# Side-chain replacements in an antibody Fv against a bacterial acyl carrier protein

This site on a bacterial acyl carrier protein posed a mixed chemical problem. Exposed methionine, phenylalanine and valine side chains lay beside a largely acidic stretch, so a binder had to cover a greasy surface without leaving buried carboxylates short of partners.

Target sequence: MKPALTDLLREQFPSSTIPENTENLAIGSFAEWDSMAHFNFLMLVEENYDVRFSVEQMAELKSLAEIQHALSEMKVL

Starting Fv: VH: QVQLVQSGAEVKKPGESVKVSCKASGYTADNSMDHWVRQAPGQGLEWMGWIVLFYDLIQYNEKFKGRVTITADKSTSTAYMELSSLRSEDTAVYYCARVSGRENYWGQGTTVTVSS VL: DIQMTQSPSSLSASVGDRVTITCKASQNVNKLLAWYQQKPGKAPKLLISSASRLQSGVPSRFSGSGSGTDFTLTISSLQPEDFATYFCQQKGNDPRTFGQGTKVEIK

Predicted complex (target, then binder):
């Protein structure tokens, strides 16, 4: 039902070459994933998981692993 | 219930500047993204840029770069858009839209008329 | 910039009709596509996000479909309050861009 974070990453970056090792993907893993794109990505995650990240979370969540953990703590996984 | 209330209509002369405000009348999330969109008479919608209130992250449509300034006041939950060096083709209704999670709120629009 | 092209530019329909509006992006935008309704003198109202996600409070007669470059908004049974102009908007790339609009008029 809810898309995997790697699927949302591909949605956000349709023209990017995304590294195959998805375990360590974070802001900056490829050039298009800058701070502005990262904020848009987090908003896409909020929309798809129907959650609201705090201001602190938006500043601190930088990797797919960190985002996955936060979603797990919110009990939406 | 969140409502976005924009400042009132403006009549300007070419070369002047206009600053439109957009204030939430209820609570919105601190991480909201505010968009500015304009619509010239009888025409479609044109995106001008966005700002995220708490991070001072700003993106402009390059068409307006150098003439548009988007700012925000976190303490009052108010966003501002200033357009300088006005021309007659800047005559339009200017809208703000605030996006947070699945929520999408629009202001009522501000008519800016640029005439000599 | 990604060009968004809507078809048709206008249409005339009767209450109860099935209405279909299409939107074509010049580049792949995946599902990062929204549909808006705008009535004269009013701000746009978001109907559909992410190509197919119906916004809260929007009647179920509205639906969206598509991915990539080709998108469709469908009104299954047109109601009097649905006579308006409809815009698509891509959010896949900045600058975000809108289609030129589709005006739905009473026949």
């Amino acid at each position: 039902m809810k898309p995997a974070l790697t699927d949302l990453l591909r949605e956000q970056f349709p023209s990017s070459t995304i590294p195959e090792n998805t375990e360590n993907l974070a802001i900056g893993s490829f050039a298009e994933w800058d701070s502005m794109a990262h904020f848009n990505f987090l908003m896409l995650v909020e929309e798809n998981y129907d959650v609201r990240f705090s201001v602190e979370q938006m500043a601190e969540l930088k990797s797919l692993a960190e985002i996955q953990h936060a979603l797990s703590e919110m009990k939406v996984l | 219930q969140v409502q976005l209330v924009q400042s009132g209509a403006e009549v300007k002369k070419p070369g002047e500047s206009v600053k439109v405000s957009c204030k939430a009348s209820g609570y919105t999330a601190d991480n909201s993204m505010d968009h500015w969109v304009r619509q010239a008479p009888g025409q479609g919608l044109e995106w001008m840029g966005w700002i995220v209130l708490f991070y001072d992250l700003i993106q402009y449509n390059e068409k307006f770069k150098g003439r548009v300034t988007i700012t925000a006041d976190k303490s009052t939950s108010t966003a501002y858009m200033e357009l300088s060096s006005l021309r007659s083709e800047d005559t339009a209704v200017y809208y703000c839209a605030r996006v947070s999670g699945r929520e999408n709120y629009w202001g009522q629009g501000t008519t800016v008329t640029v005439s000599s | 910039d990604i060009q968004m092209t809507q078809s048709p530019s206008s249409l005339s329909a009767s209450v109860g009709d099935r209405v279909t509006i299409t939107c074509k992006a010049s580049q792949n935008v995946n599902k990062l596509l929204a549909w808006y309704q705008q009535k004269p003198g009013k701000a746009p109202k978001l109907l559909i996000s992410s190509a197919s996600r119906l916004q809260s409070g929007v009647p179920s007669r509205f639906s969206g479909s598509g991915s990539g470059t080709d998108f469709t908004l469908t009104i299954s049974s047109l109601q009097p309050e649905d006579f308006a102009t409809y815009f698509c908007q891509q959010k896949g790339n900045d600058p975000r861009t809108f289609g030129q609009g589709t005006k739905v008029e009473i026949k």

Numbering runs sequentially along each chain rather than by an antibody scheme, and residues marked heavy or light belong to the binder. All structures and outcomes here were computed from a model's assessment of the interface, and none was measured.

## Heavy Tyr55 to His

Replacing heavy Tyr55 with His in CDR-H2 gave a predicted gain over the starting design. The tyrosine had rested against target Phe39, Val55, Met58 and Ala59, hydrogen bonding to the backbone of Val55 and Ala59. Histidine kept that packing without the hydrogen bonds, which suggested they were dispensable.

Heavy Asn31 also traded its bond to target Glu46 for one to the target Ser54 backbone and met target Val55, so the benefit may have been partly indirect. This variant became the parent sequence.

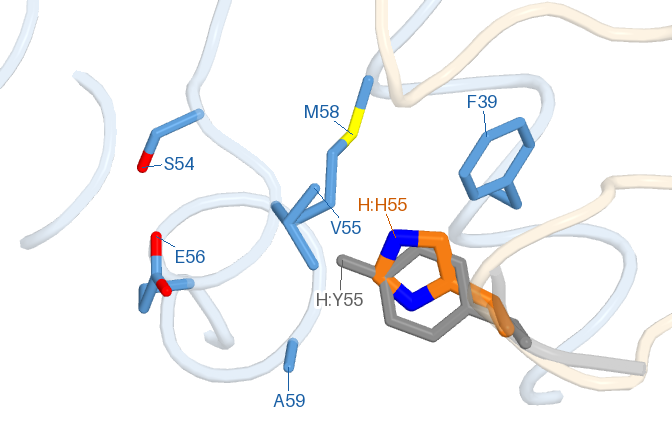
Heavy Tyr55 to His, with the old side chain gray, the new one orange, and target residues including Phe39, Val55, Met58 and Ala59 blue. Throughout, dashed lines are the polar contacts of just the one model drawn; some don't hold up in repeat predictions, and the text doesn't count them.

## Light Gly92 to Phe

With light Gly92 changed to Phe in CDR-L3, computed binding went down sharply. The glycine had only grazed target Gln12, and the variant could not be placed reliably on the target. A large ring may have crowded the loop or restricted its backbone, and the replacement was dropped.

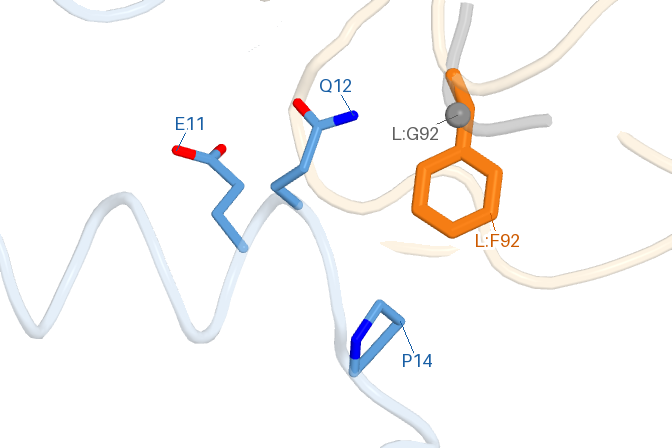
Light Gly92 to Phe beside target Glu11, Gln12 and Pro14.

## Light Asp94 to Val

Light Asp94 to Val, also in CDR-L3, ranked far lower than the parent sequence and was not kept. The aspartate had made no lasting target contact and the variant had no dependable binding geometry, so the contacts did not explain the loss.

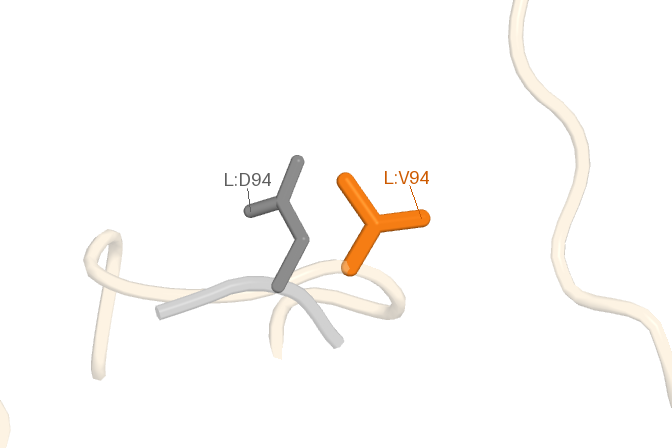
Light Asp94 to Val, with no target residue near enough to draw.

## Light Lys91 to Ser

Changing light Lys91 to Ser brought a large predicted loss. This CDR-L3 lysine had not consistently touched the target, yet the modelled complex became uncertain without it. It may have supported the loop or offered favorable charge near an acidic protein, and it stayed.

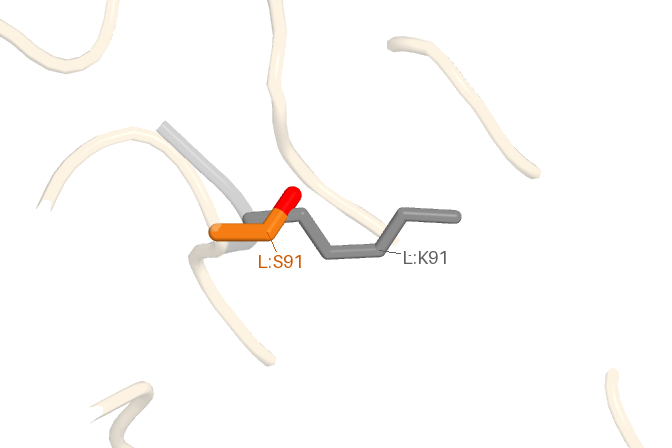
Light Lys91 to Ser, overlaid on the parent sequence's pose, with no target residue in drawing range.

## Heavy Phe54 to Tyr and light Gly92 to Phe

The variant pairing heavy Phe54 to Tyr with light Gly92 to Phe was predicted to bind much more weakly and was discarded. The original residues, in CDR-H2 and CDR-L3, had brushed target Val55 and Gln12 respectively, and no trustworthy arrangement emerged for the new ones. The light replacement had already caused a large loss alone, so this said little about the tyrosine.

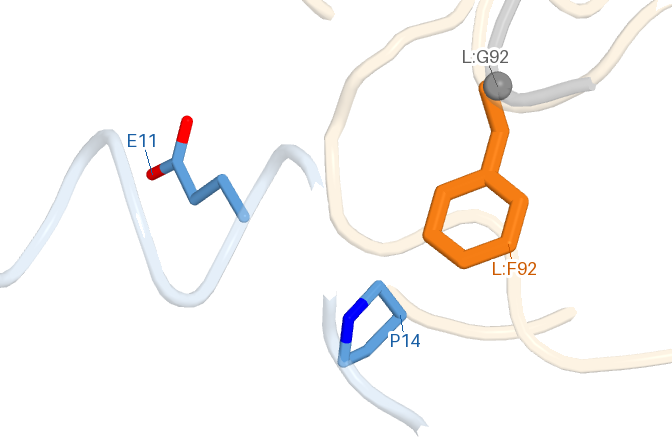
Light Gly92 to Phe in the paired variant, near target Glu11 and Pro14.

## Light Ser49 to Gln

Computed binding fell steeply when the framework residue light Ser49 became Gln. Serine had hydrogen bonded to target Glu47, whereas the variant's placement was unresolved. Glutamine can also donate a hydrogen bond, but it was probably too long for this spot. Serine was retained.

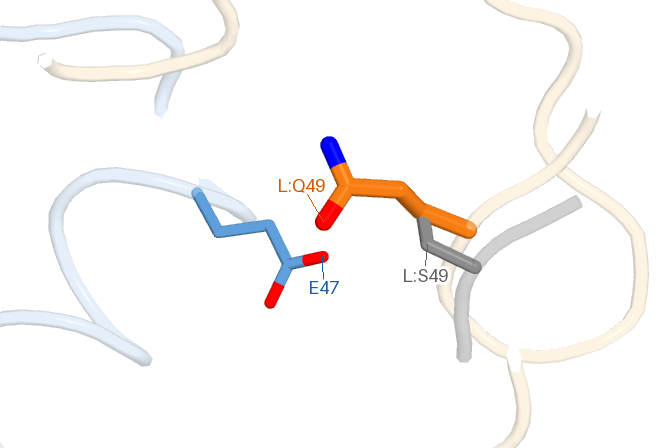
Light Ser49 to Gln next to target Glu47.

## Heavy Leu53 to Ala

Heavy Leu53 to Ala in CDR-H2 ranked higher than the parent sequence. Neither side chain engaged the target steadily, and heavy Asn31 lost its contacts with target Ser54 and Val55, so the contacts offered no reason for the gain. Trimming the leucine may have eased the loop's conformation. The parent sequence now carried heavy Ala53 and His55.

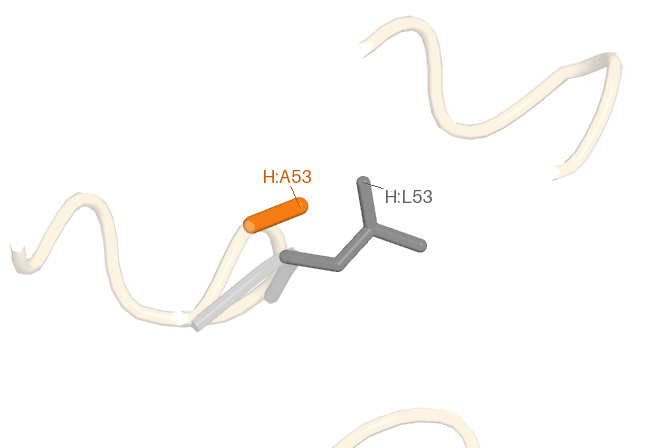
Heavy Leu53 to Ala, with no target residue close enough to show.

## Light Asp94 to Val alongside heavy Ala53

On the updated parent sequence, light Asp94 to Val gave a predicted loss, milder than before. Valine, like aspartate, formed no stable contact with the target. Light Leu32 gained packing against target Glu11, which did not account for the decline, and the variant was set aside.

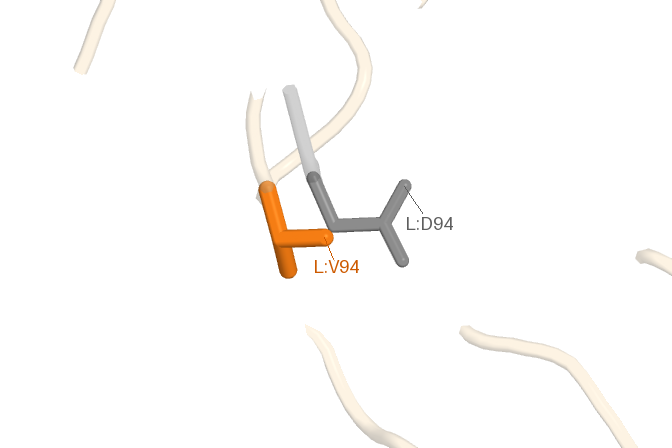
Light Asp94 to Val, too far from the target for any of its residues to be drawn.

## Heavy Phe54 to Tyr and heavy Asn104 to Met

Together, heavy Phe54 to Tyr and heavy Asn104 to Met ranked far lower. The phenylalanine had made only glancing contact with target Val55, and the CDR-H3 asparagine had no persistent target partner. With no reliable model of the new complex, the loss could not be assigned to either replacement, and neither was kept.

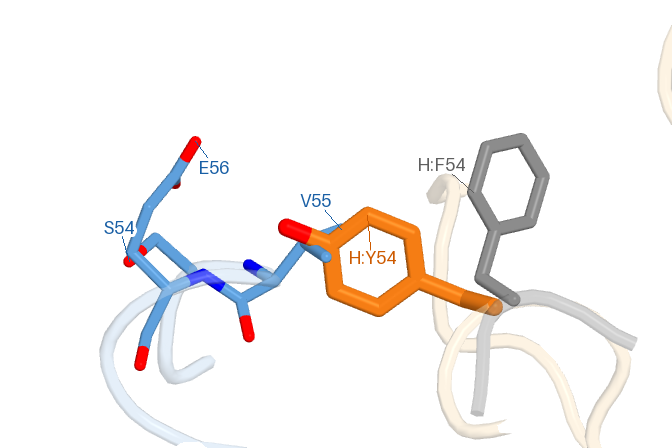
Heavy Phe54 to Tyr, superimposed on the parent sequence's pose, with target Ser54, Val55 and Glu56.

## Heavy Phe54 to Tyr and light Gly92 to Phe alongside heavy Ala53

Computed binding went down when heavy Phe54 to Tyr and light Gly92 to Phe were combined on this parent sequence. Both positions had been at the fringe of the interface, and now the tyrosine lay against target Val55 and the new phenylalanine against target Pro14.

However, light Asn30 lost its hydrogen bond to the target Arg10 backbone, light Leu32 moved from target Leu44 to Glu11, and heavy Gln59 left target Met36. The added packing apparently did not repay that disturbance, and the pair was dropped.

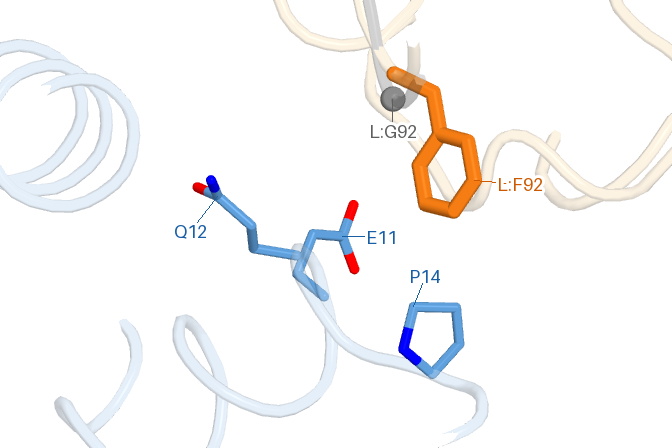
Light Gly92 to Phe in the double variant, with target Glu11, Gln12 and Pro14.

## Heavy Gly101 to Trp and light Ser50 to Glu

A large predicted loss followed heavy Gly101 to Trp with light Ser50 to Glu. The CDR-H3 glycine had skimmed target Glu46, Glu47 and Val51, while the CDR-L2 serine had hydrogen bonded to target Glu47. The variant found no convincing placement and was discarded. Crowding by the indole and repulsion between glutamates were both plausible, but were never tested separately.

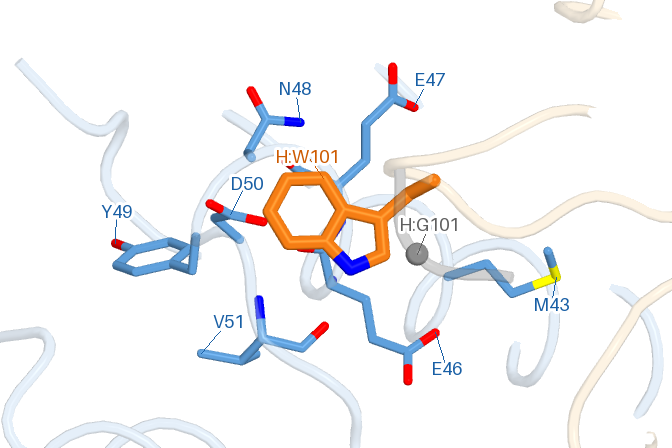
Heavy Gly101 to Trp, laid onto the parent sequence's pose, among target residues including Met43, Glu46, Glu47 and Val51.

## Heavy Asn31 to Asp and heavy Arg102 to Lys

Heavy Asn31 to Asp plus heavy Arg102 to Lys sent computed binding far down. The CDR-H1 asparagine had bonded to the target Phe53 backbone and touched target Met58. The CDR-H3 arginine had formed a salt bridge with target Asp50 and hydrogen bonds to the backbone of target Glu47 and Asn48.

The new contacts were too uncertain to read. Both replacements look conservative, but aspartate swaps a hydrogen-bond donor for negative charge, and lysine lacks arginine's broad, planar set of donors. Either could have mattered, and the parent sequence stood.

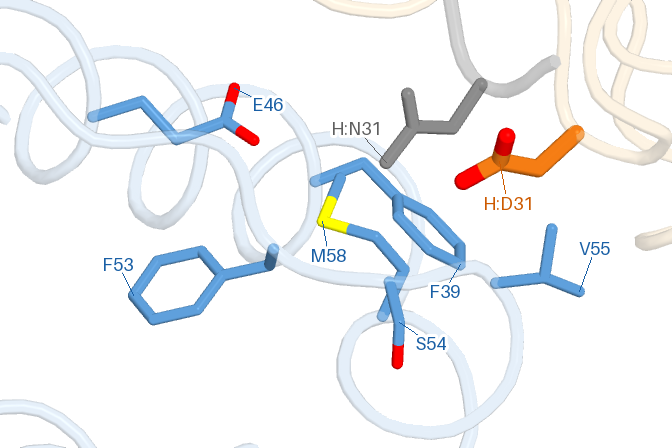
Heavy Asn31 to Asp amid target residues including Glu46, Phe53, Val55 and Met58.

## Heavy His55 to Phe and light Asn30 to Arg

With heavy His55 to Phe and light Asn30 to Arg, the Fv was predicted to bind more weakly. Phenylalanine kept the histidine's packing partners. In CDR-L1, arginine held on to target Glu11 and reached Pro14, but gave up the bond to the target Arg10 backbone.

Elsewhere, heavy Phe54 settled against target Val55 and light Ser50 lost its bond to target Glu47. The missing hydrogen bonds may have been responsible, though neither replacement was isolated. Both were left behind.

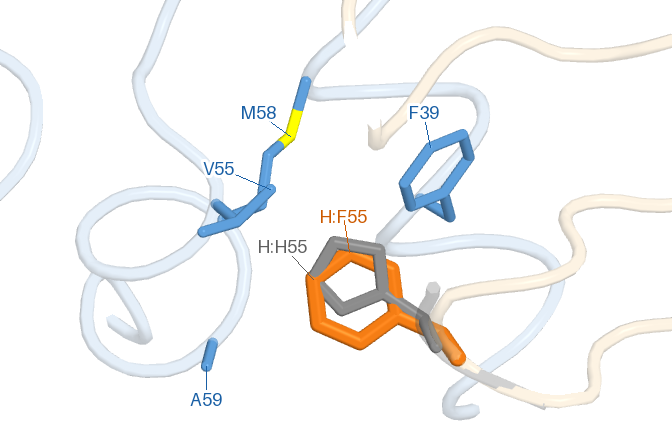
Heavy His55 to Phe against target Phe39, Val55, Met58 and Ala59.

## Heavy Phe54 to Tyr

On its own, heavy Phe54 to Tyr left computed binding essentially unchanged and was not adopted. Tyrosine sat more fully against target Val55 than phenylalanine had, with no evident benefit. The earlier losses on this parent sequence therefore probably came from its companions, heavy Met104 and light Phe92, or from the combinations.

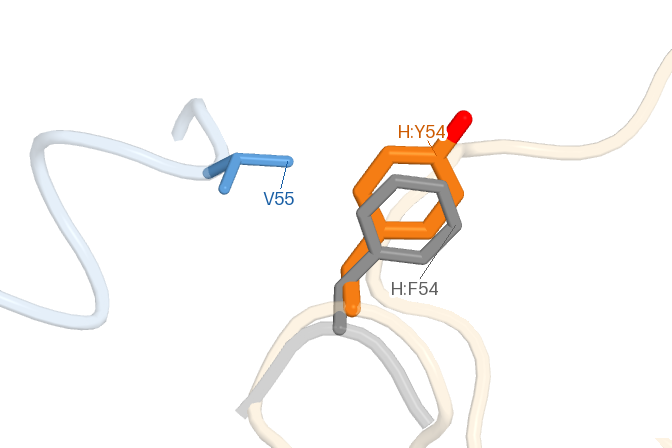
Heavy Phe54 to Tyr beside target Val55.

## Light Gly92 to Phe alongside heavy Ala53

Light Gly92 to Phe alone ranked lower than this parent sequence. Where glycine had grazed target Gln12, the ring met target Pro14, and heavy Phe54 also gained contact with target Val55. Light Leu32 again shifted from target Leu44 to Glu11, while light Asn30 and Ser50 lost their bonds to target Arg10 and Glu47 respectively. The bulk seemed to displace the light chain's polar contacts, and glycine stayed.

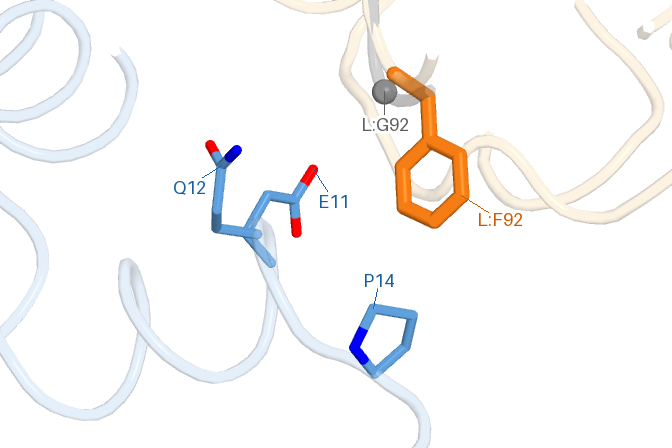
Light Gly92 to Phe as a single replacement, near target Glu11, Gln12 and Pro14.

## Heavy His55 to Leu and light Asp94 to Val

The variant carrying heavy His55 to Leu and light Asp94 to Val was predicted to bind more tightly. Leucine kept target Phe39 and Ala59 but released Val55 and Met58, which neighboring heavy Phe54 covered in this model. Light Val94 had no steady target partner.

Heavy Asn31 gained a hydrogen bond to target Arg52 and shifted from target Met58 to Val55, and heavy Trp50 reached target Asn40. Heavy Asp30 and Leu57 lost contact with target Val55 and Phe39 respectively. Since the valine alone had been unfavorable, repacking around the leucine was a reasonable guess, but leucine was never tried alone. Both replacements entered the parent sequence.

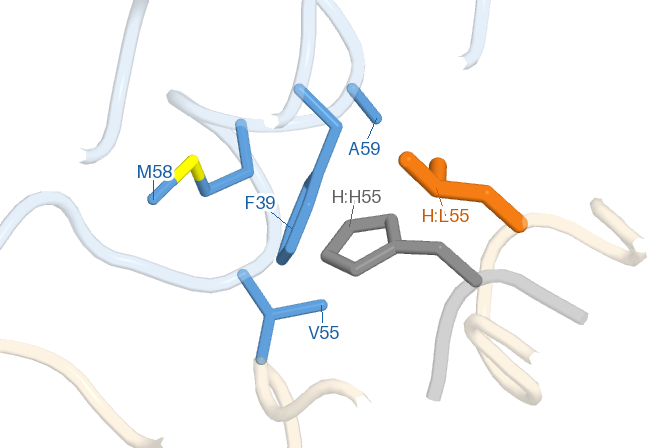
Heavy His55 to Leu with target Phe39, Val55, Met58 and Ala59.

## Heavy Phe54 to Thr and light Asn30 to Met

Heavy Phe54 to Thr combined with light Asn30 to Met produced a steep predicted loss. The phenylalanine had by now covered target Phe39, Val55 and Met58, and the asparagine had bonded to the backbone of target Arg10 and Glu11. No well-defined complex was obtained. Threonine was probably too small for that patch, and methionine's side chain cannot donate hydrogen bonds, so either could have contributed. Neither was carried forward.

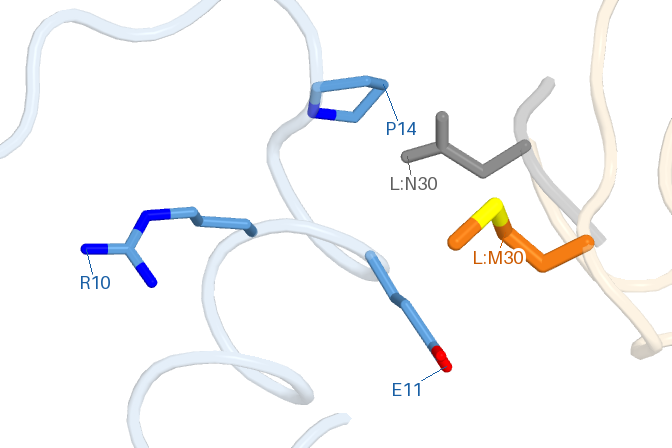
Light Asn30 to Met near target Arg10, Glu11 and Pro14.

## Heavy Leu55 to Ile

Heavy Leu55 to Ile ranked far lower than the parent sequence. Isoleucine still touched target Phe39 but lost Ala59. Heavy Asn31 lost its bond to target Arg52, heavy Val52 left target Met36, and light Leu32 left target Glu11.

New packing by heavy Gln59, Val99 and Arg102, against target Met36, Met43 and Asp50 respectively, did not compensate. Isoleucine was the only residue tried here that branches at the beta carbon, so shape probably mattered beyond hydrophobicity. Leucine remained.

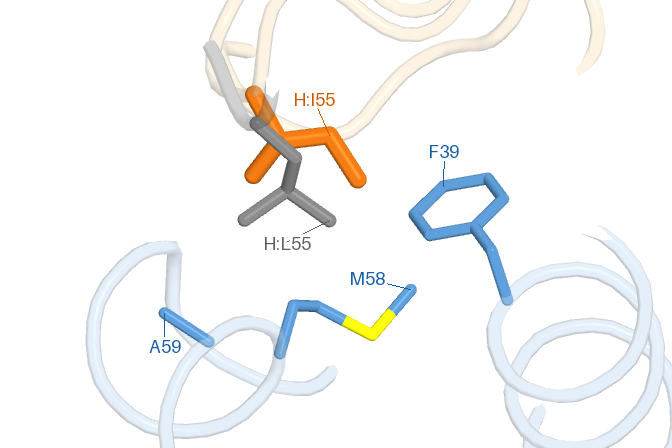
Heavy Leu55 to Ile beside target Phe39, Met58 and Ala59.

## The design with heavy Ala53, heavy Leu55 and light Val94

The best design differed from the start by heavy Leu53 to Ala, heavy Tyr55 to Leu and light Asp94 to Val. It ranked far higher than the starting Fv, and its interface was predicted with moderate confidence.

Final Fv: VH: QVQLVQSGAEVKKPGESVKVSCKASGYTADNSMDHWVRQAPGQGLEWMGWIVAFLDLIQYNEKFKGRVTITADKSTSTAYMELSSLRSEDTAVYYCARVSGRENYWGQGTTVTVSS VL: DIQMTQSPSSLSASVGDRVTITCKASQNVNKLLAWYQQKPGKAPKLLISSASRLQSGVPSRFSGSGSGTDFTLTISSLQPEDFATYFCQQKGNVPRTFGQGTKVEIK

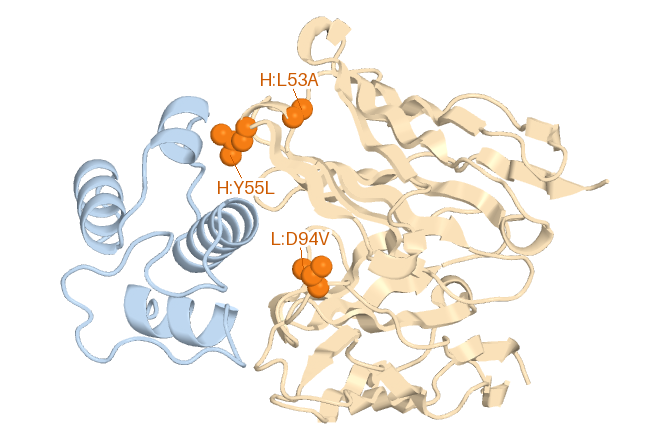
The whole final complex, with the target pale blue, the binder pale orange and side chains that differ from the start as orange spheres.

## What the predictions favored

Over target Met36, Phe39, Met43, Val55, Met58 and Ala59, the predictions favored a hydrophobic cover from heavy Met33, Trp50, Val52, Phe54, Leu55 and Leu57. Heavy position 54 accepted either Phe or Tyr when tested alone, and position 53 did better with alanine than leucine. Heavy position 55 did best with leucine, in the company of light Val94.

Around that patch, the modelled interface relied on hydrogen-bonding and positive side chains. Light Ser49, Ser50 and Arg53 met target Glu47, and heavy Arg102 paired with target Asp50. Light Asn30 and heavy Asn31 bonded to the target backbone, heavy Asn31 and Ser100 to target Arg52, and light Arg96 to target Asn40.

The predictions disfavored isoleucine at heavy 55, a bulky ring at light 92, the longer glutamine at light 49 and serine in place of light Lys91. Less directly, the paired variants argued against adding carboxylates or removing hydrogen-bond donors near the target's acidic residues.